Engineer: The target is a bacterial nucleotidyltransferase domain-containing protein.

Target sequence: MTIKRLVLEKGKLVFEKFGIRKVILFGSVADNLCHERSDLDILVMPLSNDKYWEFRHELEEALDVPIDLYTKNDDPVIVKKILSRGETLYEI

Starting minibinder: QPPRRMYTRQQVLEEIRWLRDNVPPHVVAELLDVDVDALSLLEAYEILRRARERVRAWRRARRAQ

Predicted structure:
């Protein structure tokens, strides 16, 4: 099972619970179907600051991989690069 | 692991309190059984790092069953 497929299958209920409409995968894990120990670099939107830790911990529990979580509240330069270069895994 | 962005003291303490309130006590209680308002930022970072490692190990042990 690829990491991208795992994120979709195991993460979908968490995305729905938190009202996530878009999930973007990027970084070294995005370029490989399988993976082992790398942090999973993702950006999600929308996510309010007061829900950040709940979502991050629930998603990490669902996926069983460490996550490096970005939102639109991060540095705008970094966010713009993620949006332009990342792979959208989930969008409703 | 790449460097993380800098978090403020408030943000670090917010996660520590969240873990105390939401993770089963037997997983992290001894690491988080401190007066969080008395911690320096460096102490809080160290406690948070250890707590996150404990939570990851606990999640893996649960799935192996």
């Amino acid at each position: 099972m690829t990491i991208k497929r795992l994120v979709l299958e195991k993460g979908k209920l968490v995305f729905e619970k938190f009202g996530i409409r878009k999930v973007i995968l990027f970084g070294s894990v995005a370029d490989n179907l399988c993976h082992e120990r790398s942090d999973l670099d993702i950006l999600v939107m929308p996510l309010s600051n007061d829900k950040y830790w709940e979502f991050r911990h629930e998603l990490e529990e669902a996926l069983d991989v460490p996550i490096d979580l970005y939102t639109k509240n991060d540095d705008p330069v970094i966010v713009k690069k993620i949006l332009s270069r990342g792979e959208t895994l989930y969008e409703i | 692991q790449p460097p993380r962005r800098m978090y403020t003291r408030q943000q670090v303490l917010e996660e520590i309190r969240w873990l105390r309130d939401n993770v089963p006590p037997h997983v992290v209680a001894e690491l988080l059984d401190v007066d969080v308002d008395a911690l320096s930022l460096l102490e809080a970072y160290e406690i948070l790092r250890r707590a996150r490692e404990r939570v990851r190990a606990w999640r893996r042990a649960r799935r192996a069953q």

Analyst: All structures and binding effects here are predicted, not measured.

Engineer: The starting binder has no reliable pose, so the partners of its Glu15, in helix 1, are unknown. What's the verdict on p.Glu15Asp?

Analyst: Unfavourable, with weaker predicted binding. Aspartate keeps the charge on a shorter side chain, but this variant also lacks a reliable pose, so contacts can't explain the loss.

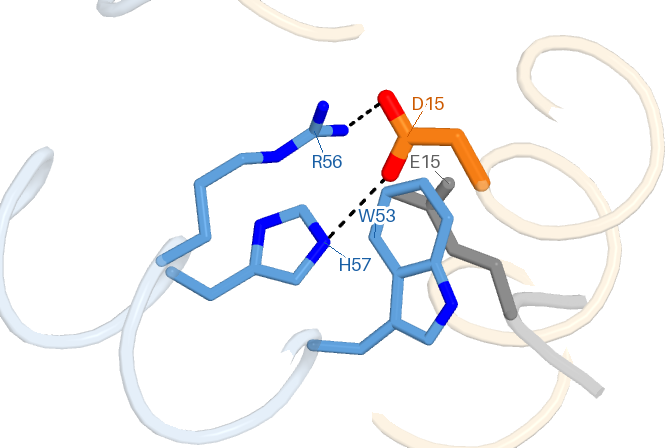
Binder edit p.Glu15Asp, with the old side chain in gray, the new in orange, and target Trp53, Arg56 and His57 in blue. Each close-up shows one of several predicted models, with close polar atoms joined by dashes; the text counts only contacts that most of the models share.

Engineer: Gain, loss or no change from p.Glu15Ser, at the same position?

Analyst: A predicted loss. Serine gives up both charge and reach, though the binder's placement remains too uncertain to say which matters.

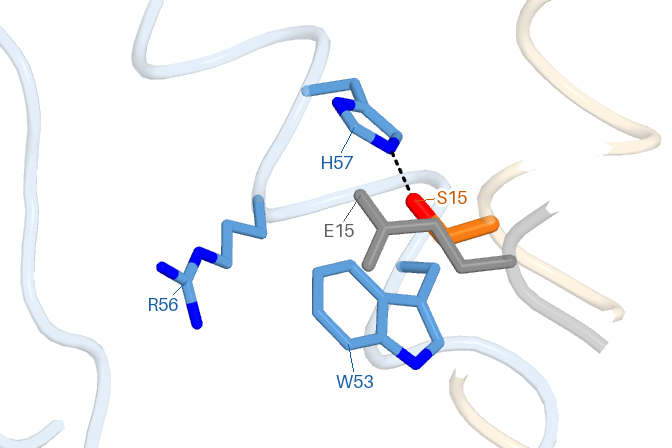
Binder edit p.Glu15Ser, with target Trp53, Arg56 and His57.

Engineer: Binder Trp18, also in helix 1, has no assignable partners either. Will p.Trp18Glu let the binder engage the target more strongly?

Analyst: No, less strongly in the prediction. A broad aromatic surface gives way to an acid, with no trustworthy pose to explain the effect. The starting design remains the running best.

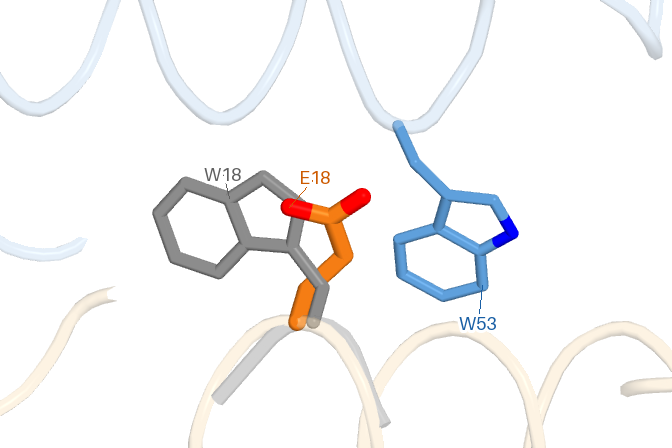
Binder edit p.Trp18Glu, with target Trp53 and the old binder laid onto the new pose.

Engineer: If p.Arg4Ser and p.Val23Met, at binder loop positions with unknown contacts, were the only differences from the running best, would binding remain the same?

Analyst: No, it is predicted to increase, and both edits carry forward. The binder now has a defined pose: its Ser4 grazes target Asp68 and Tyr70, while its Met23 makes no lasting target contact. That hardly explains the gain, and neither edit can take sole credit.

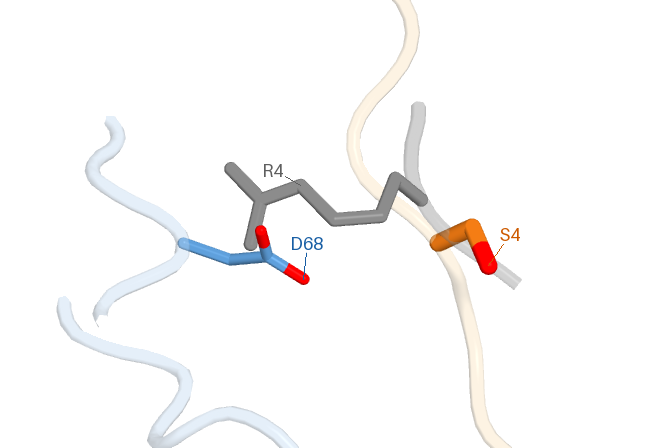
Binder edit p.Arg4Ser, with target Asp68 and the old binder laid onto the new pose.

Engineer: Binder Arg62, in helix 3, forms a salt bridge with target Glu61. What's the verdict on p.Arg62Asn?

Analyst: Unfavourable: modelled binding weakens. The shorter, neutral asparagine finds no stable partner, so the missing charge pair is the likely cause.

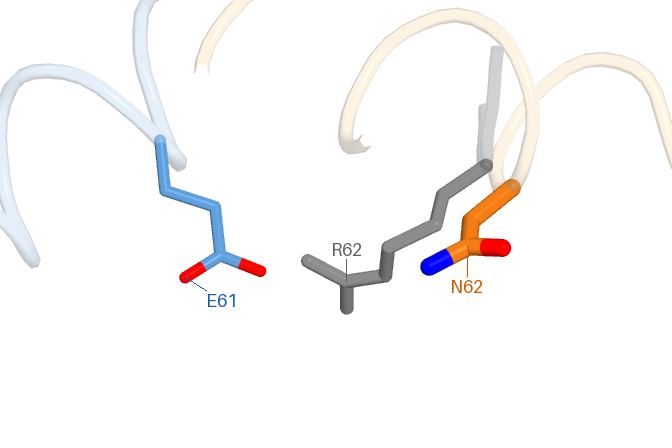
Binder edit p.Arg62Asn, with target Glu61.

Engineer: Binder Glu15 now rests against target Trp53, forms a salt bridge with target Arg56 and hydrogen-bonds to target His57. Gain, loss or no change from p.Glu15Asp in this setting?

Analyst: A large predicted loss, and the pose becomes uncertain. Aspartate is one methylene shorter, so the same charge probably cannot reach those partners together.

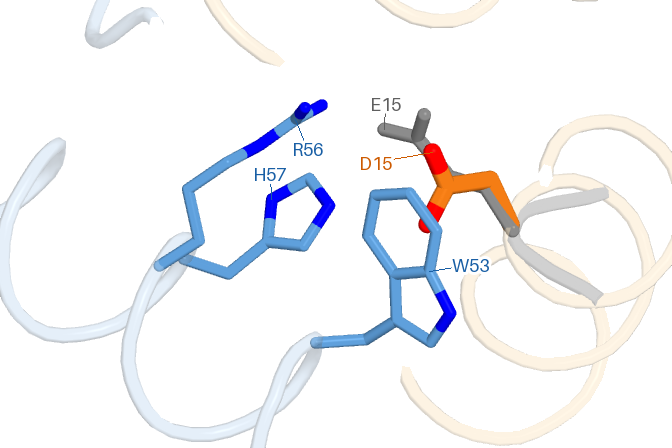
Binder edit p.Glu15Asp overlaid on the earlier pose, with target Trp53, Arg56 and His57.

Engineer: Binder Arg52, in helix 3, pairs with target Glu60 but sits near the positive target Arg56. Will p.Arg52Met let the binder engage more strongly?

Analyst: Yes, more strongly as modelled, and it joins the running best. Binder Met52 lies against target His57, while binder Arg56 takes up a salt bridge with target Glu60. Methionine plausibly removes repulsion and adds packing without leaving that acid unpaired.

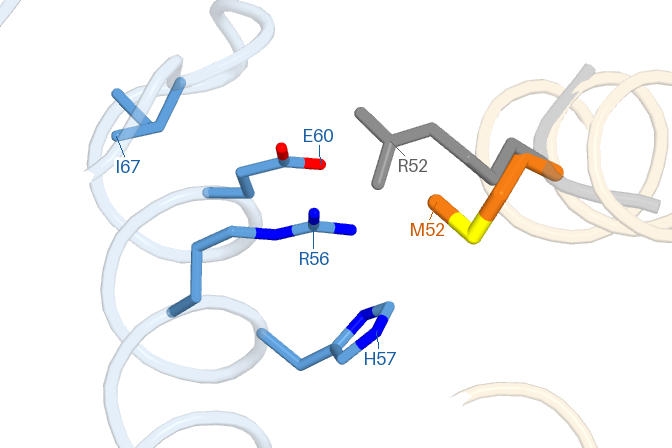
Binder edit p.Arg52Met, with target Arg56, His57, Glu60 and Ile67.

Engineer: Binder Pro2, in a loop, and Leu41, in helix 3, make no consistent target contact. With only p.Pro2Lys and p.Leu41Asp added, would binding remain the same?

Analyst: No, it is expected to fall sharply, with no dependable pose. Interface contacts don't explain this. Aspartate may destabilise the helix, or losing proline may loosen the loop, but the effects can't be separated.

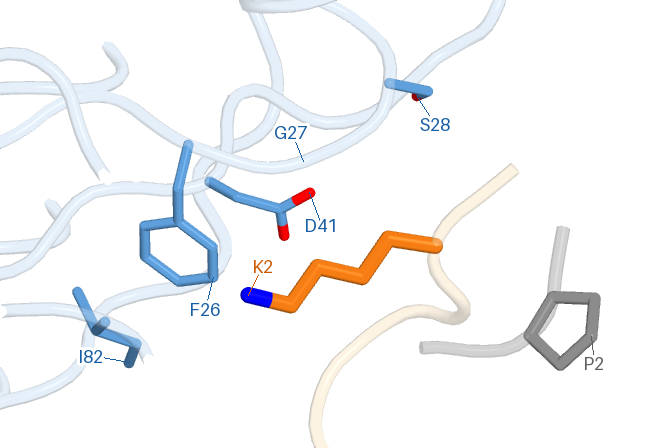
Binder edit p.Pro2Lys overlaid on the earlier pose, with target Phe26, Gly27, Ser28, Asp41 and Ile82.

Engineer: Binder loop residue Tyr7 hydrogen-bonds to target Tyr52 and Arg56 and nestles against target Tyr52 and Trp53. Binder Leu19, in helix 1, just brushes target His57. What's the verdict on p.Tyr7Phe with p.Leu19Ala?

Analyst: Unfavourable, with much weaker predicted binding and no clear placement. One edit removes a hydrogen-bonding hydroxyl and the other removes hydrophobic bulk. Either or both could be responsible.

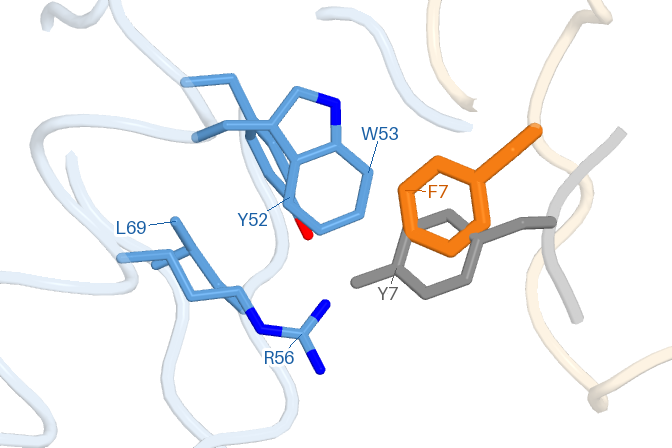
Binder edit p.Tyr7Phe, with target Tyr52, Trp53, Arg56 and Leu69.

Engineer: Binder Ser4 lightly contacts target Asp39 and Asp68, while binder Arg60, in helix 3, lies against target Asp64 in a salt bridge. Gain, loss or no change from p.Ser4Ala with p.Arg60Tyr?

Analyst: A large computed loss, leaving the pose unresolved. Tyrosine cannot replace the charge pairing, which may matter, but the loop's lost hydroxyl could contribute too.

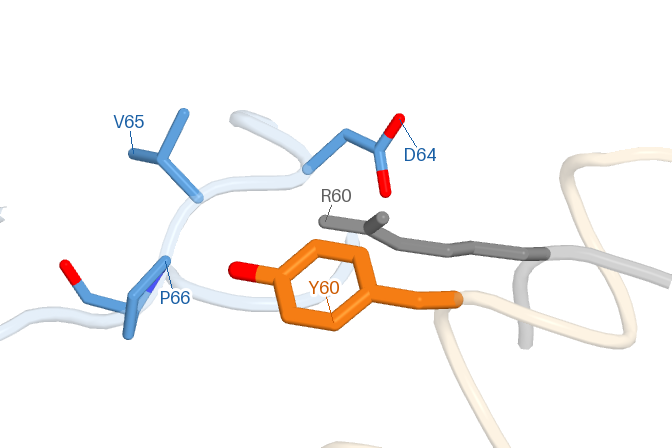
Binder edit p.Arg60Tyr, with target Asp64, Val65 and Pro66.

Engineer: Binder Glu15 still engages target Trp53, Arg56 and His57. Binder Arg59, in helix 3, hydrogen-bonds to target His57, pairs with target Glu60 and leans on target Glu61. Will p.Glu15Ser with p.Arg59Asn let the binder engage more strongly?

Analyst: No, far less strongly by prediction, and no convincing pose emerges. Both replacements are short and neutral, probably breaking charge pairs along the target helix, though each one's share is unknown.

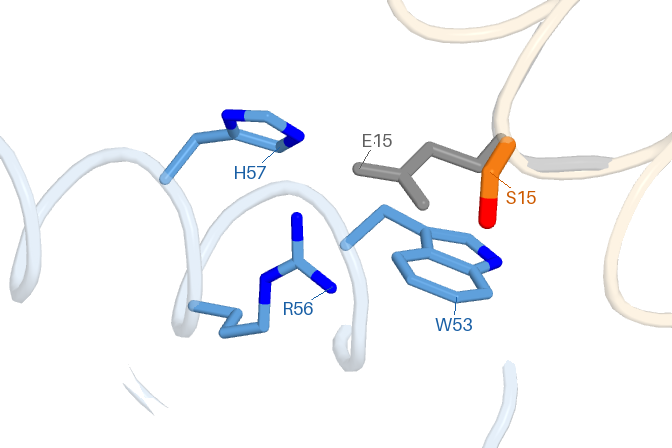
Binder edit p.Glu15Ser overlaid on the earlier pose, with target Trp53, Arg56 and His57.

Engineer: Binder Arg56, in helix 3, pairs with target Glu60 and contacts target Pro66, but lies near the target's own Arg56. Binder Arg62 pairs with target Glu61. If p.Arg56Gln and p.Arg62Gln were the only differences, would binding remain the same?

Analyst: No, predicted binding would drop steeply, with the placement in doubt. Any relief from repulsion seems outweighed by lost salt bridges, although this variant isolates neither edit.

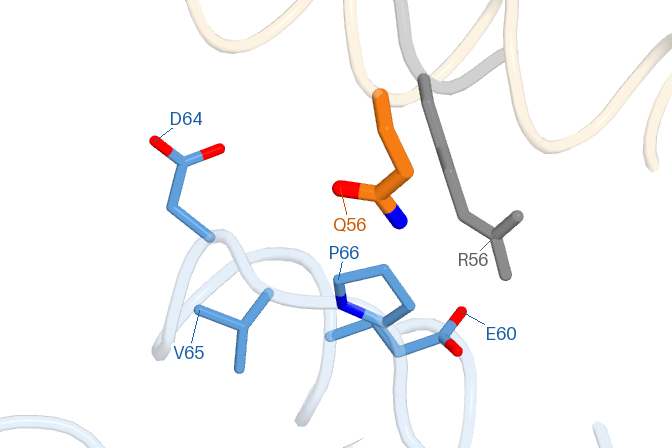
Binder edit p.Arg56Gln, with target Glu60, Asp64, Val65 and Pro66.

Engineer: Binder Tyr7 has its ring packing and its hydrogen bonds to target Tyr52 and Arg56. What's the verdict on p.Tyr7Phe alone?

Analyst: Unfavourable: computed binding is far weaker. Phenylalanine sits against target Tyr52, Trp53 and Arg56, but the hydrogen bonds vanish, as does binder Glu15's salt bridge to target Arg56. The hydroxyl may hold that arginine in position for the glutamate.

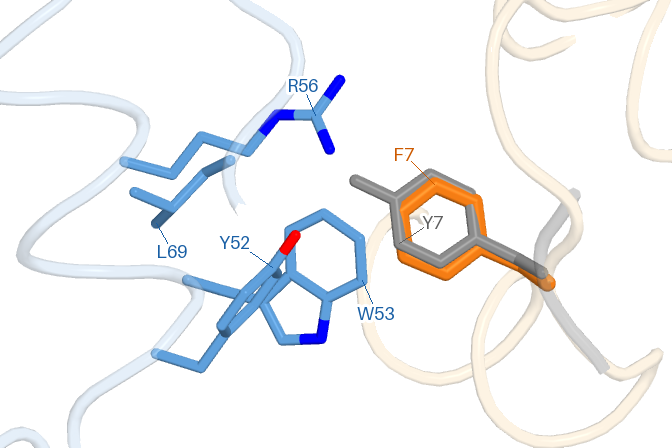
Binder edit p.Tyr7Phe, with target Tyr52, Trp53, Arg56 and Leu69.

Engineer: Binder Arg59 spans target His57, Glu60 and Glu61. Gain, loss or no change from p.Arg59His?

Analyst: A large predicted loss, with no settled pose. Histidine is shorter and mostly uncharged at neutral pH, so, like asparagine, it probably cannot maintain the salt bridge.

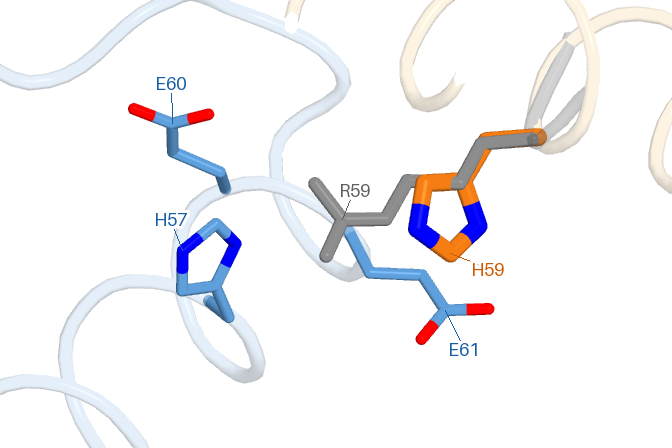
Binder edit p.Arg59His overlaid on the earlier pose, with target His57, Glu60 and Glu61.

Engineer: Binder Leu19 only skims target His57. Will p.Leu19Glu let the binder engage more strongly?

Analyst: No, much less strongly as modelled, and new contacts can't be assigned. So faint a touch hardly explains the drop. Leucine may instead support the binder's own hydrophobic packing, which neither glutamate nor the earlier alanine would do well.

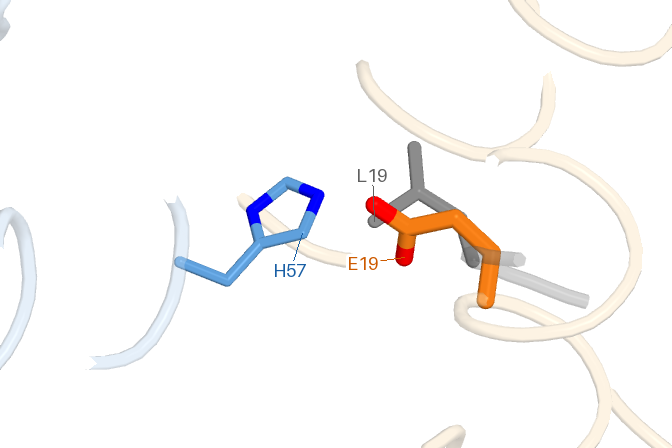
Binder edit p.Leu19Glu, with target His57.

Engineer: Binder loop residue Arg5 hydrogen-bonds to target Tyr52 and the backbone of target Leu69, rests on target Tyr70 and forms a salt bridge with target Asp74. If p.Arg5Lys were the only difference, would binding remain the same?

Analyst: No, it is predicted to increase, making this the running best. Lysine keeps the same contacts, so they don't explain the gain. Its smaller charged tip may simply fit more comfortably.

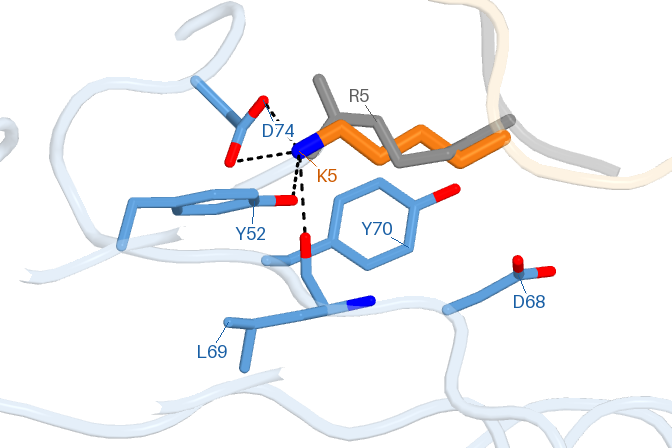
Binder edit p.Arg5Lys, with target Tyr52, Asp68, Leu69, Tyr70 and Asp74.

Engineer: Binder Arg56 still pairs with target Glu60 and contacts target Pro66, while binder Arg60 now only grazes target Asp64. What's the verdict on p.Arg56Lys with p.Arg60Phe?

Analyst: Unfavourable, with far weaker expected binding and an uncertain pose. Lysine keeps the charge but changes its reach and shape, while phenylalanine removes a charge near an acid. Either could account for the loss.

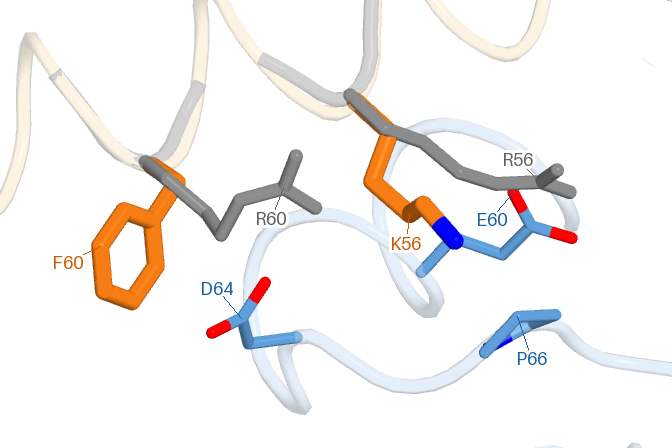
Binder edits p.Arg56Lys and p.Arg60Phe overlaid on the earlier pose, with target Glu60, Asp64 and Pro66.

Engineer: Which design is best overall?

Analyst: The one carrying p.Arg4Ser, p.Arg5Lys, p.Val23Met and p.Arg52Met. It is predicted to bind far better than the start, with a confidently modelled interface.

Final sequence: QPPSKMYTRQQVLEEIRWLRDNMPPHVVAELLDVDVDALSLLEAYEILRRAMERVRAWRRARRAQ

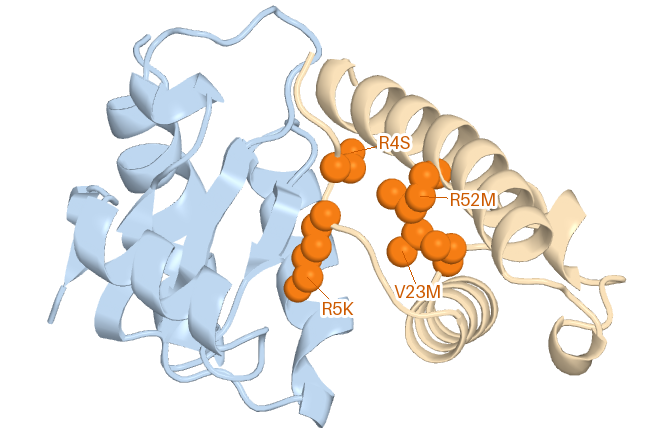
The whole final complex, with the target pale blue, the binder pale orange and side chains that differ from the start as orange spheres.

Engineer: What does this target want from a binder?

Analyst: The predictions favour packing and matched charges around the target helix running from Tyr52 to Ala62. In the binder's opening loop, they prefer lysine at position 5, reaching target Asp74, and tyrosine at 7, with its hydroxyl directed at target Tyr52 and Arg56. In helix 1, position 15 needs glutamate's reach to target Arg56. Binder Glu14 and Trp18 cover target Trp53, though the former is untested and the latter is tested only without a reliable pose.

In helix 3, they favour uncharged methionine at 52 against target His57, followed by arginines at 56, 59, 62 and 63 facing the target's acidic Glu60, Glu61 and Asp64. Among those arginines, single edits support only 59 and 62.

The predictions argue against shortening binder Glu15, removing binder Tyr7's hydroxyl, neutralising those arginines or restoring arginine at binder position 52. They also favour keeping binder Leu19 hydrophobic, even though it scarcely meets the target.